Client: The target is a type II toxin-antitoxin system RelE/ParE family toxin from Bacteroidota: MNFNYTLHPAAQKEYEQSVKWYLKRSLKVASRFVQTVENGFDLICASPYLWPHKYKHYREYHLKKYPFTIVYSIEPTRNLVVIIAIYHQKRAPEKKFR

The starting nanobody, numbered sequentially along its chain, is: EVQLLESGGGLVQPGGSLRLSCAASGRLFLIRRMAWFRQAPGKERELVSEIRRNGRTNYADSVKGRFTISRDNSKNTLYLQMNSLKPEDTAVYYCNANDILNAGRDGYWGQGTLVTVSS

A model of the two together, with the target as the first chain:
């Protein structure tokens, strides 16, 4: 069963900031970054329980070629994945738990 | 920026078919979702169909089984195949796109193409 997803407002802002950062450097890199993140969302939604917990009910999906992690939670009764954070691995961990 | 240009509208008899096209240009890799809306005279604009970046589609109940949304990425073109057309489908059809950086905004709109279903 494929889940739907939504981004927590803070995760949306993080995503936008990262895309803008890559856009200032290279359109090609920005395009690859967006493709990688969006494919990550699709993989999570297809198999949301596949990735393990890291903290309570939050799960993490690590991007392969980028130093970013997608943090999400699952709302099973709503068939919904909530994207909590899209954070750079060098940032403080408290930003990934909302 | 994204620009959208619709084409393919016209006059068609009930039961007929028509294929709408929406040519997209600009910074397209940012697009998360594209859609067709329609507005009949005196009515509010309504969603007809949408397609997400991953190919997932959605349809208004009134068009399910009759309309098919699709996308050709090599031509940067969104399509709406409309079969078994009814007079109730008469409207101006608009192409719409939303991108990652403008979440919560109205998105980008084309100018529209008129579809008239009449005897």
């Amino acid at each position: 069963m494929n889940f739907n997803y939504t981004l927590h407002p803070a995760a949306q802002k993080e995503y936008e900031q990262s895309v803008k950062w890559y856009l200032k450097r290279s359109l090609k890199v920005a395009s690859r970054f967006v493709q990688t993140v969006e494919n990550g969302f699709d993989l999570i939604c297809a198999s949301p329980y596949l990735w393990p917990h890291k903290y309570k009910h939050y799960r993490e999906y690590h991007l392969k070629k980028y130093p970013f992690t997608i943090v999400y939670s699952i709302e099973p009764t709503r068939n919904l994945v909530v994207i909590i954070a899209i954070y750079h691995q060098k940032r403080a961990p408290e930003k990934k738990f909302r | 920026e994204v620009q959208l240009l619709e084409s393919g509208g016209g006059l068609v008899q009930p039961g007929g078919s028509l294929r709408l096209s929406c040519a997209a240009s600009g910074r397209l890799f940012l697009i998360r979702r594209m859609a067709w809306f329609r507005q009949a005279p005196g009515k509010e604009r309504e969603l007809v169909s949408e397609i997400r970046r991953n190919g997932r589609t959605n349809y208004a109940d009134s068009v399910k089984g009759r309309f098919t949304i699709s996308r050709d990425n090599s031509k940067n073109t969104l399509y709406l195949q409309m079969n078994s057309l009814k007079p109730e489908d008469t409207a101006v059809y608009y192409c719409n796109a939303n991108d990652i950086l403008n979440a919560g905004r109205d998105g980008y709109w084309g100018q529209g193409t008129l579809v008239t279903v009449s005897s």

Consultant: Every structure and change in binding I describe is predicted, not measured.

Client: In the first round, does Arg27→Leu + Arg32→Glu make the binder stick better?

Consultant: No, predicted binding is far worse, with no reliable pose. In the starting binder's CDR1 loop, Arg27 rests against target Leu23 and Arg32 forms a salt bridge with target Glu38. Reversing that charge probably brings repulsion, though the mutations aren't tested separately. The starting design stays.

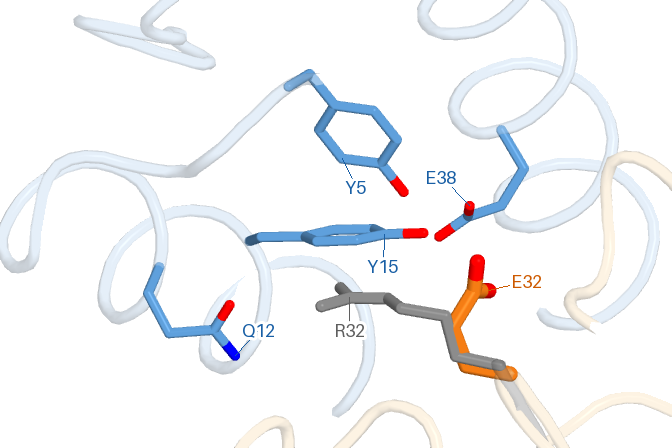
Arg32→Glu is overlaid on the earlier pose, with the old side chain gray, the new one orange, and target Tyr5, Gln12, Tyr15 and Glu38 blue. Here and below, any dashes link polar atoms that lie close in one sampled model; the text counts only contacts that most of the models share.

Client: Does Phe29→Tyr + Arg32→Met + Leu101→Ile reduce affinity?

Consultant: Yes, predicted affinity drops sharply, and the binder's placement is uncertain. Methionine cannot keep the salt bridge to target Glu38. Tyrosine adds a hydroxyl beside a largely nonpolar patch, including target Leu23, Leu27 and Val34, while isoleucine may fit differently against target Val19.

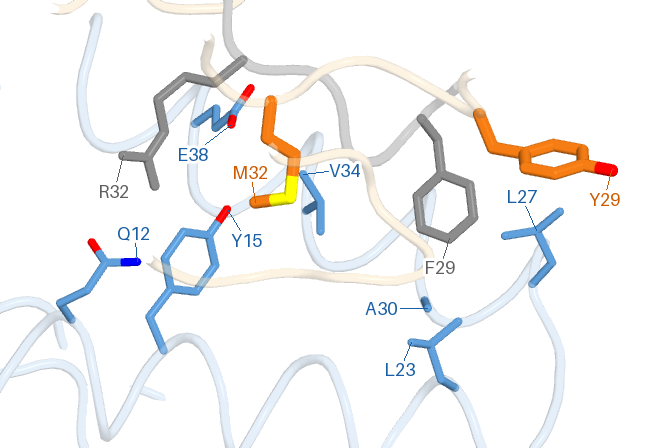
Arg32→Met and Phe29→Tyr appear with target residues including Leu23, Leu27, Val34 and Glu38.

Client: Does binding rise after Phe29→Thr + Asn54→His?

Consultant: No, it is predicted to fall steeply, and no convincing complex emerges. Threonine is probably too small to cover the phenylalanine's patch, and histidine may disrupt the hydrogen bond from binder Asn54, in CDR2, to target Asp42.

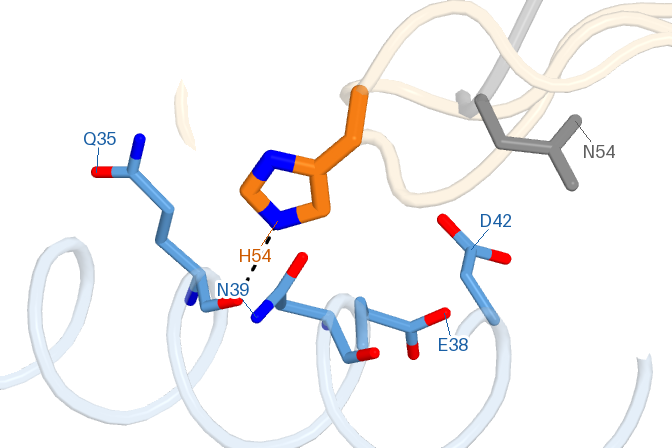
Asn54→His is shown with target Gln35, Glu38, Asn39 and Asp42.

Client: Should Phe29→Tyr + Arg56→Lys + Leu101→Met bind worse than the best design so far?

Consultant: Yes, it is expected to bind worse. Tyrosine keeps target Leu23, Leu27 and Ser31 but loses Ala30 and Val34. Lysine gives up arginine's hydrogen bond to the target Phe3 backbone. Methionine retains leucine's partners, so the other two mutations look likelier causes.

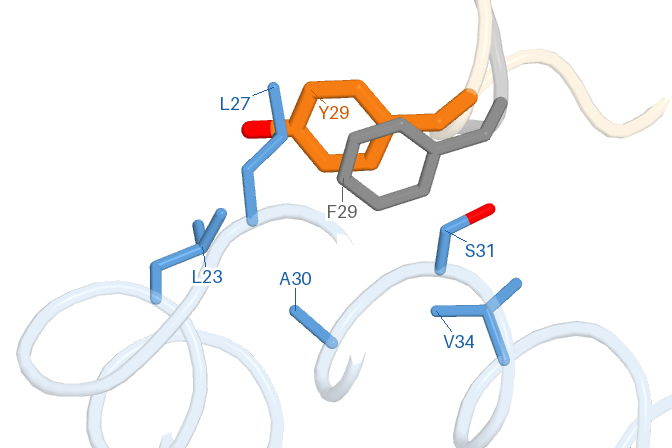
Phe29→Tyr is shown with target Leu23, Leu27, Ala30, Ser31 and Val34.

Client: Does Leu30→Ile + Leu101→Val improve the binder's grip?

Consultant: No, modelled binding is much weaker, without a dependable pose. Binder Leu30 only grazes target Val19 and Val34, while Leu101, in CDR3, lies against target Glu16, Val19 and Lys20. The shorter valine may fail to reach that helix.

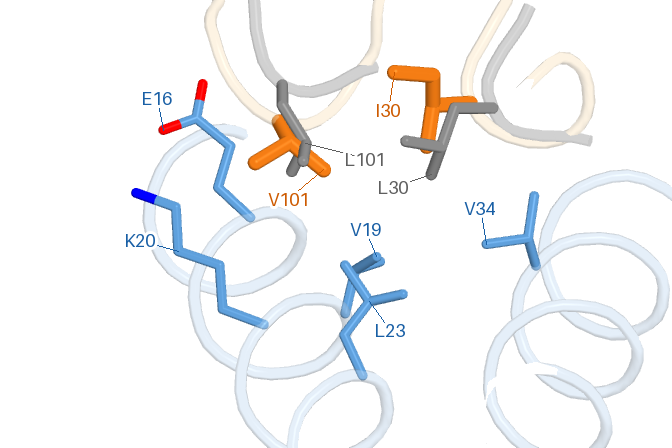
Leu101→Val and Leu30→Ile appear with target Glu16, Val19, Lys20, Leu23 and Val34.

Client: Does Phe29→Leu + Leu30→Met + Arg53→Tyr cost affinity?

Consultant: Yes, the computed loss is large, and the new contacts are unclear. Removing the aromatic ring from the target's Leu23 patch and a positive charge from beside target Glu38 could both contribute.

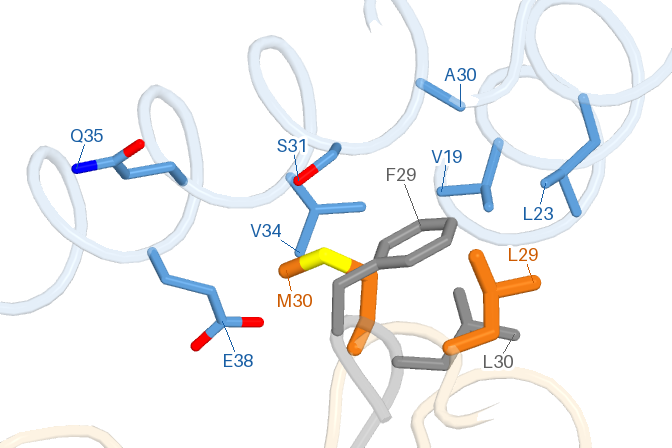
Phe29→Leu and Leu30→Met are overlaid on the earlier pose near target Val19, Leu23, Ser31 and Val34.

Client: Tell me whether binding rises after Ile100→Val + Leu101→Phe.

Consultant: Yes, predicted binding rises, making this the best design so far. Valine keeps the backbone hydrogen bond to target Gln12 and the contact with Tyr15, trading target Val34 for Glu16 and Val19. Phenylalanine keeps leucine's partners and also reaches target Leu23, while binder Arg32 gains packing against target Glu38. A smaller side chain beside a broad ring may seat CDR3 better along the helix.

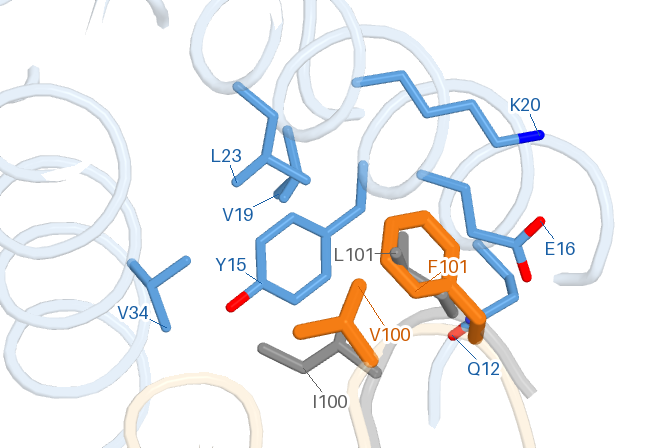
Ile100→Val and Leu101→Phe appear with target residues including Gln12, Tyr15, Val19 and Leu23.

Client: Should Arg53→Tyr + Val100→Ile + Phe101→Leu bind worse than that design?

Consultant: Yes, far worse in the prediction, which finds no trustworthy pose. This undoes the CDR3 pair and removes the arginine beside target Glu38, plausibly sacrificing both fit and charge attraction.

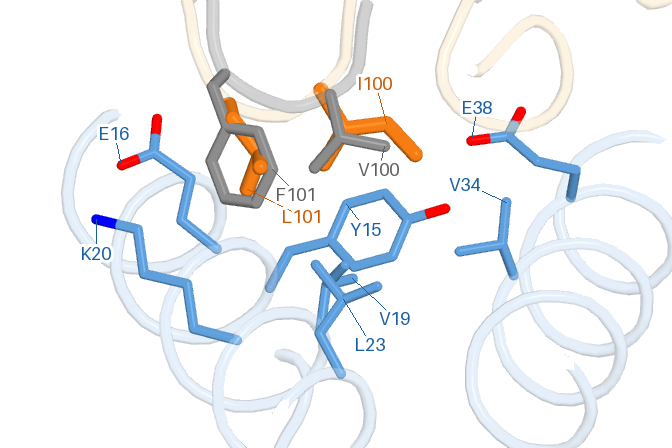
Val100→Ile and Phe101→Leu appear with target residues including Tyr15, Val19, Leu23 and Val34.

Client: Does Arg52→Leu + Arg53→Leu make the binder hold tighter?

Consultant: No, predicted binding is much worse. Binder position 52 has no stable contact either way. Leu53 still meets target Glu38 and adds Gln35, while target Val34 passes from binder Phe29 to Val100. These contacts hardly explain the loss; removing two positive charges near an acidic surface might.

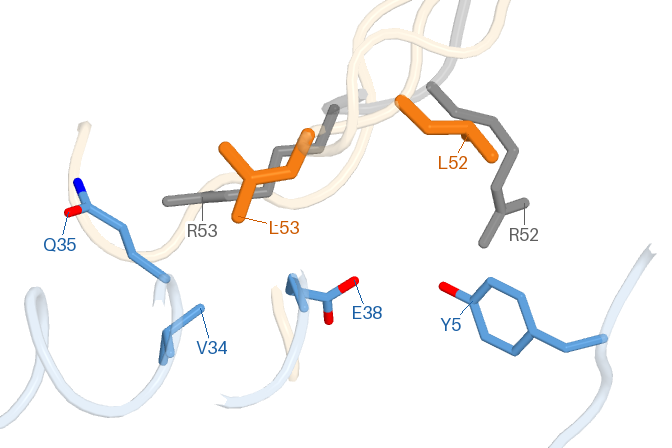
Arg53→Leu and Arg52→Leu are shown with target Tyr5, Val34, Gln35 and Glu38.

Client: Does Asn54→Asp + Val100→Arg + Phe101→Pro lower affinity?

Consultant: Yes, expected affinity plunges, and the binder cannot be placed reliably. Aspartate may repel target Asp42, arginine may crowd valine's site by target Tyr15 and Val19, and proline removes the aromatic ring while constraining the loop.

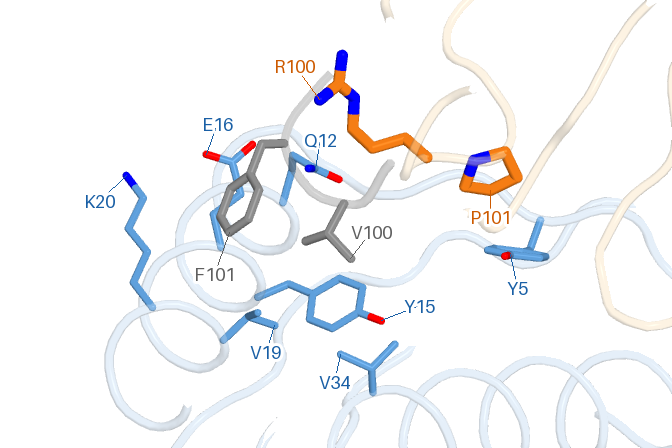
Val100→Arg and Phe101→Pro are overlaid on the earlier pose near target Gln12, Tyr15, Val19 and Lys20.

Client: Does binding go up with Leu30→Met + Arg52→Val + Phe101→Asn?

Consultant: No, computed binding falls a long way, and the pose shifts. Asparagine leaves the phenylalanine's helix for target Thr6. Methionine settles against target Tyr15 and Val34, but binder Phe29 loses target Ala30, Ser31 and Val34. Losing a hydrophobic anchor at position 101 may let the binder slide.

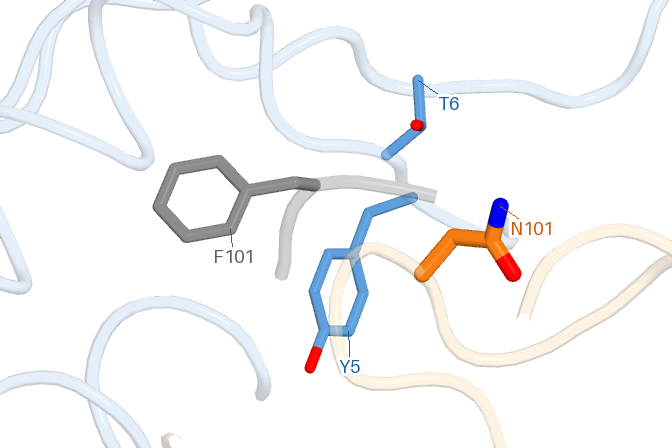
Phe101→Asn is shown near target Tyr5 and Thr6, with the old binder overlaid on the new pose.

Client: Should Arg52→Asp + Arg56→Gln bind more weakly than the best design so far?

Consultant: Yes, much more weakly by prediction. Binder Arg56 hydrogen-bonds to target Asn4 and the Phe3 backbone, whereas glutamine makes no lasting contact. Position 52 stays out of contact, but together the mutations make CDR2 less positive, which probably suits the nearby acidic surface poorly.

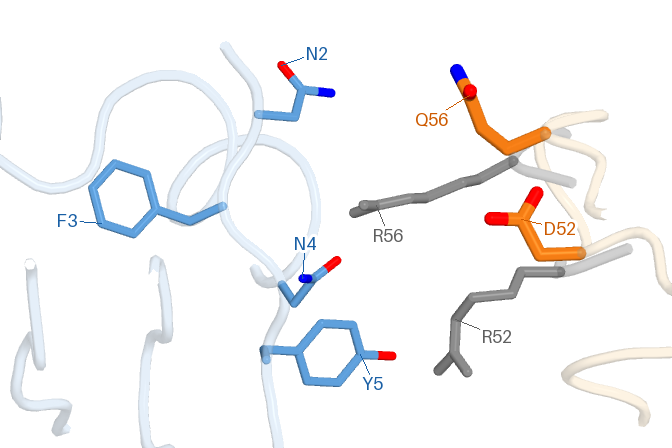
Arg56→Gln and Arg52→Asp appear with target Asn2, Phe3, Asn4 and Tyr5.

Client: Does Leu30→Asn + Asn54→Glu + Phe101→Tyr help the binder stick?

Consultant: No, modelled binding is far worse. The binder adopts a different pose, in which none of the new residues holds a contact. Glutamate may be repelled by target Asp42, and the other two mutations add polarity near target Val19, where nonpolar groups seem preferable.

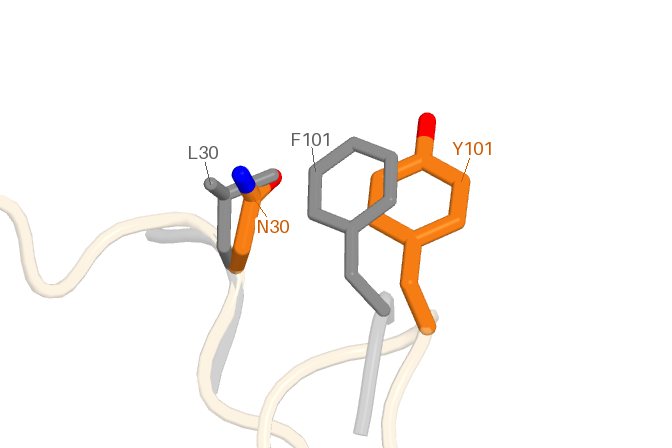
Phe101→Tyr and Leu30→Asn are shown with the old binder overlaid on the new pose and no target residue near enough to draw.

Client: Does Phe29→Asp + Arg32→Gln + Arg56→Glu weaken affinity?

Consultant: Yes, predicted affinity decreases greatly, leaving no credible pose. Binder Arg32 bonds to target Tyr5 as well as Glu38 in the best design so far. Replacing it and Arg56 probably dismantles the polar links, while aspartate puts a charge against a nonpolar patch.

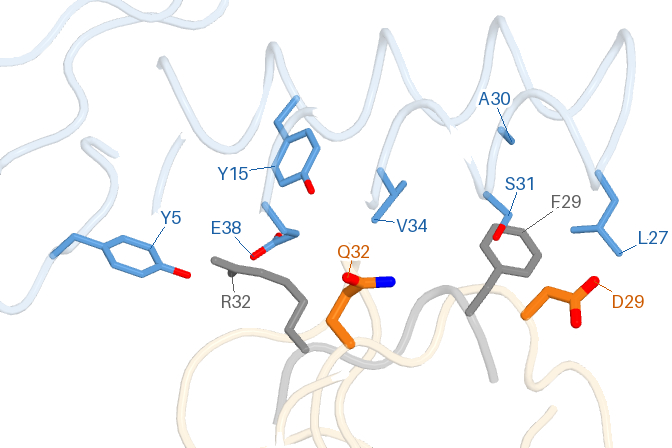
Arg32→Gln and Phe29→Asp appear with target residues including Tyr5, Leu27, Val34 and Glu38.

Client: Does binding increase after Phe29→Glu + Arg56→Ser + Phe101→Leu?

Consultant: No, it is predicted to fall. Glutamate touches only target Leu27, serine loses the hydrogen bonds to target Phe3 and Asn4, and leucine keeps target Val19 and Lys20 but misses Glu16 and Leu23. New contacts from binder Arg27 and Val100 apparently don't compensate.

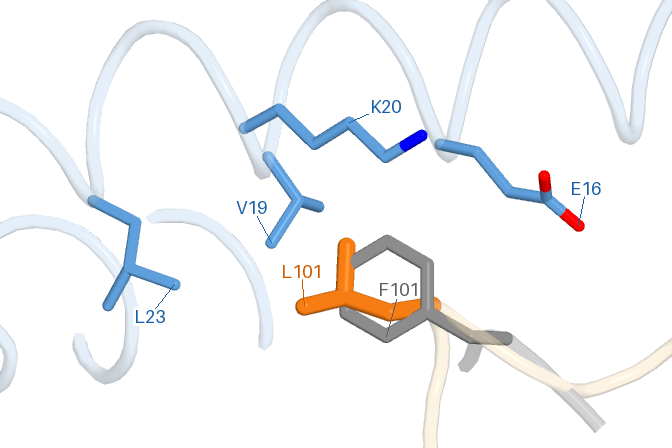
Phe101→Leu is shown with target Glu16, Val19, Lys20 and Leu23.

Client: Should Asn54→Ser + Thr57→Ile + Asn102→His bind worse than the best design so far?

Consultant: No, it is expected to bind better, and all three mutations carry forward. Serine preserves the hydrogen bond to target Asp42 with a smaller side chain; binder positions 57 and 102 make no consistent contact before or after. Binder Leu30 now packs against target Val19 and Leu23, and Phe29 trades target Ala30 and Val34 for a backbone hydrogen bond to Ser31. The gain may come from this resettling, which no single mutation can be credited with.

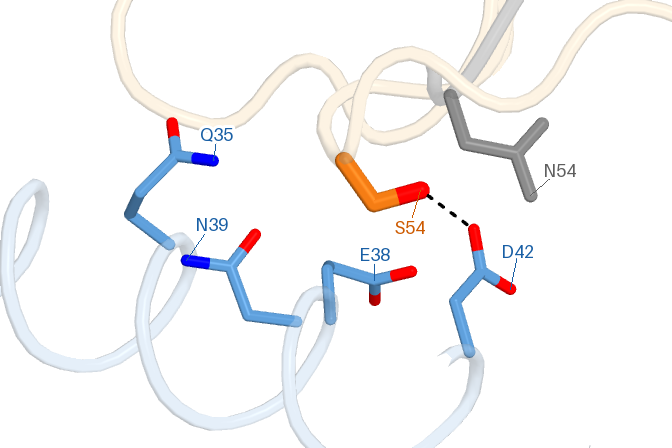
Asn54→Ser is shown with target Gln35, Glu38, Asn39 and Asp42.

Client: Does Phe29→Tyr + Arg53→Leu + Val100→Met make that design stick better?

Consultant: No, computed binding is far worse, and the pose is unresolved. Binder Arg53 now hydrogen-bonds to target Ser31 and Gln35, which leucine's side chain cannot do. The larger tyrosine and methionine may also crowd their sites.

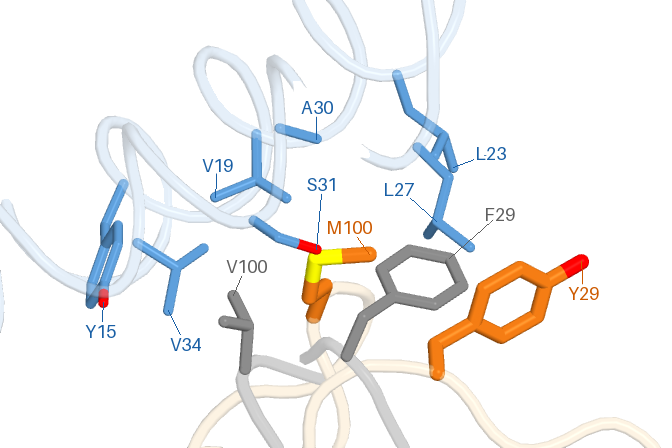
Val100→Met and Phe29→Tyr appear with target residues including Tyr15, Val19, Leu23 and Leu27.

Client: Does Val100→Ile + Phe101→Leu reduce affinity?

Consultant: Yes, predicted affinity drops greatly, so the best design so far stays. Isoleucine keeps the bond to target Gln12 but loses Glu16 and Val19, and leucine falls short of target Leu23. Binder Phe29 returns to its earlier contacts, and Leu30 loses its packing. This round supports the valine and phenylalanine as a pair, without separating them.

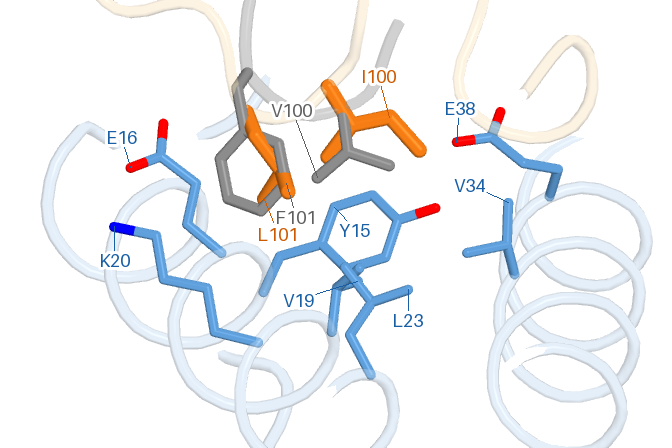
Val100→Ile and Phe101→Leu are shown with target residues including Tyr15, Glu16, Val19 and Leu23.

Client: Which design is best overall?

Consultant: The one carrying Asn54→Ser + Thr57→Ile + Ile100→Val + Leu101→Phe + Asn102→His. It is predicted to bind better than the start, with moderate confidence in its interface: EVQLLESGGGLVQPGGSLRLSCAASGRLFLIRRMAWFRQAPGKERELVSEIRRSGRINYADSVKGRFTISRDNSKNTLYLQMNSLKPEDTAVYYCNANDVFHAGRDGYWGQGTLVTVSS

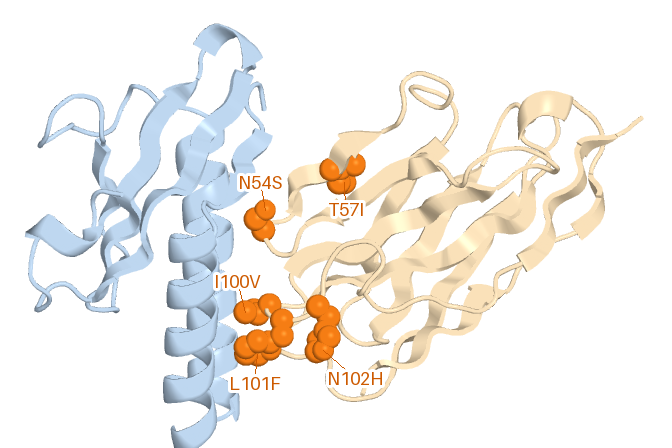
The final complex shows the target in pale blue and the binder in pale orange, with side chains that differ from the start as orange spheres.

Client: What does this target want from a binder?

Consultant: The predictions favor closely fitted nonpolar side chains along the target surface from Tyr15 to Leu27. The binder supplies Phe29, Leu30, and compact Val100 paired with aromatic Phe101, with Val100's backbone bonded to target Gln12.

They also favor binder arginines on the polar side: Arg32 for target Glu38 and Tyr5, Arg53 for target Ser31 and Gln35, and Arg56 for target Phe3 and Asn4. A small, neutral hydrogen-bonding residue at binder position 54 suits target Asp42.

They disfavor stripping those positive charges, adding acidic residues near target Glu38 and Asp42, and making binder positions 29 or 101 smaller or more polar. Since every round combines mutations, these preferences are inferences, best supported for Val100 and Phe101 together.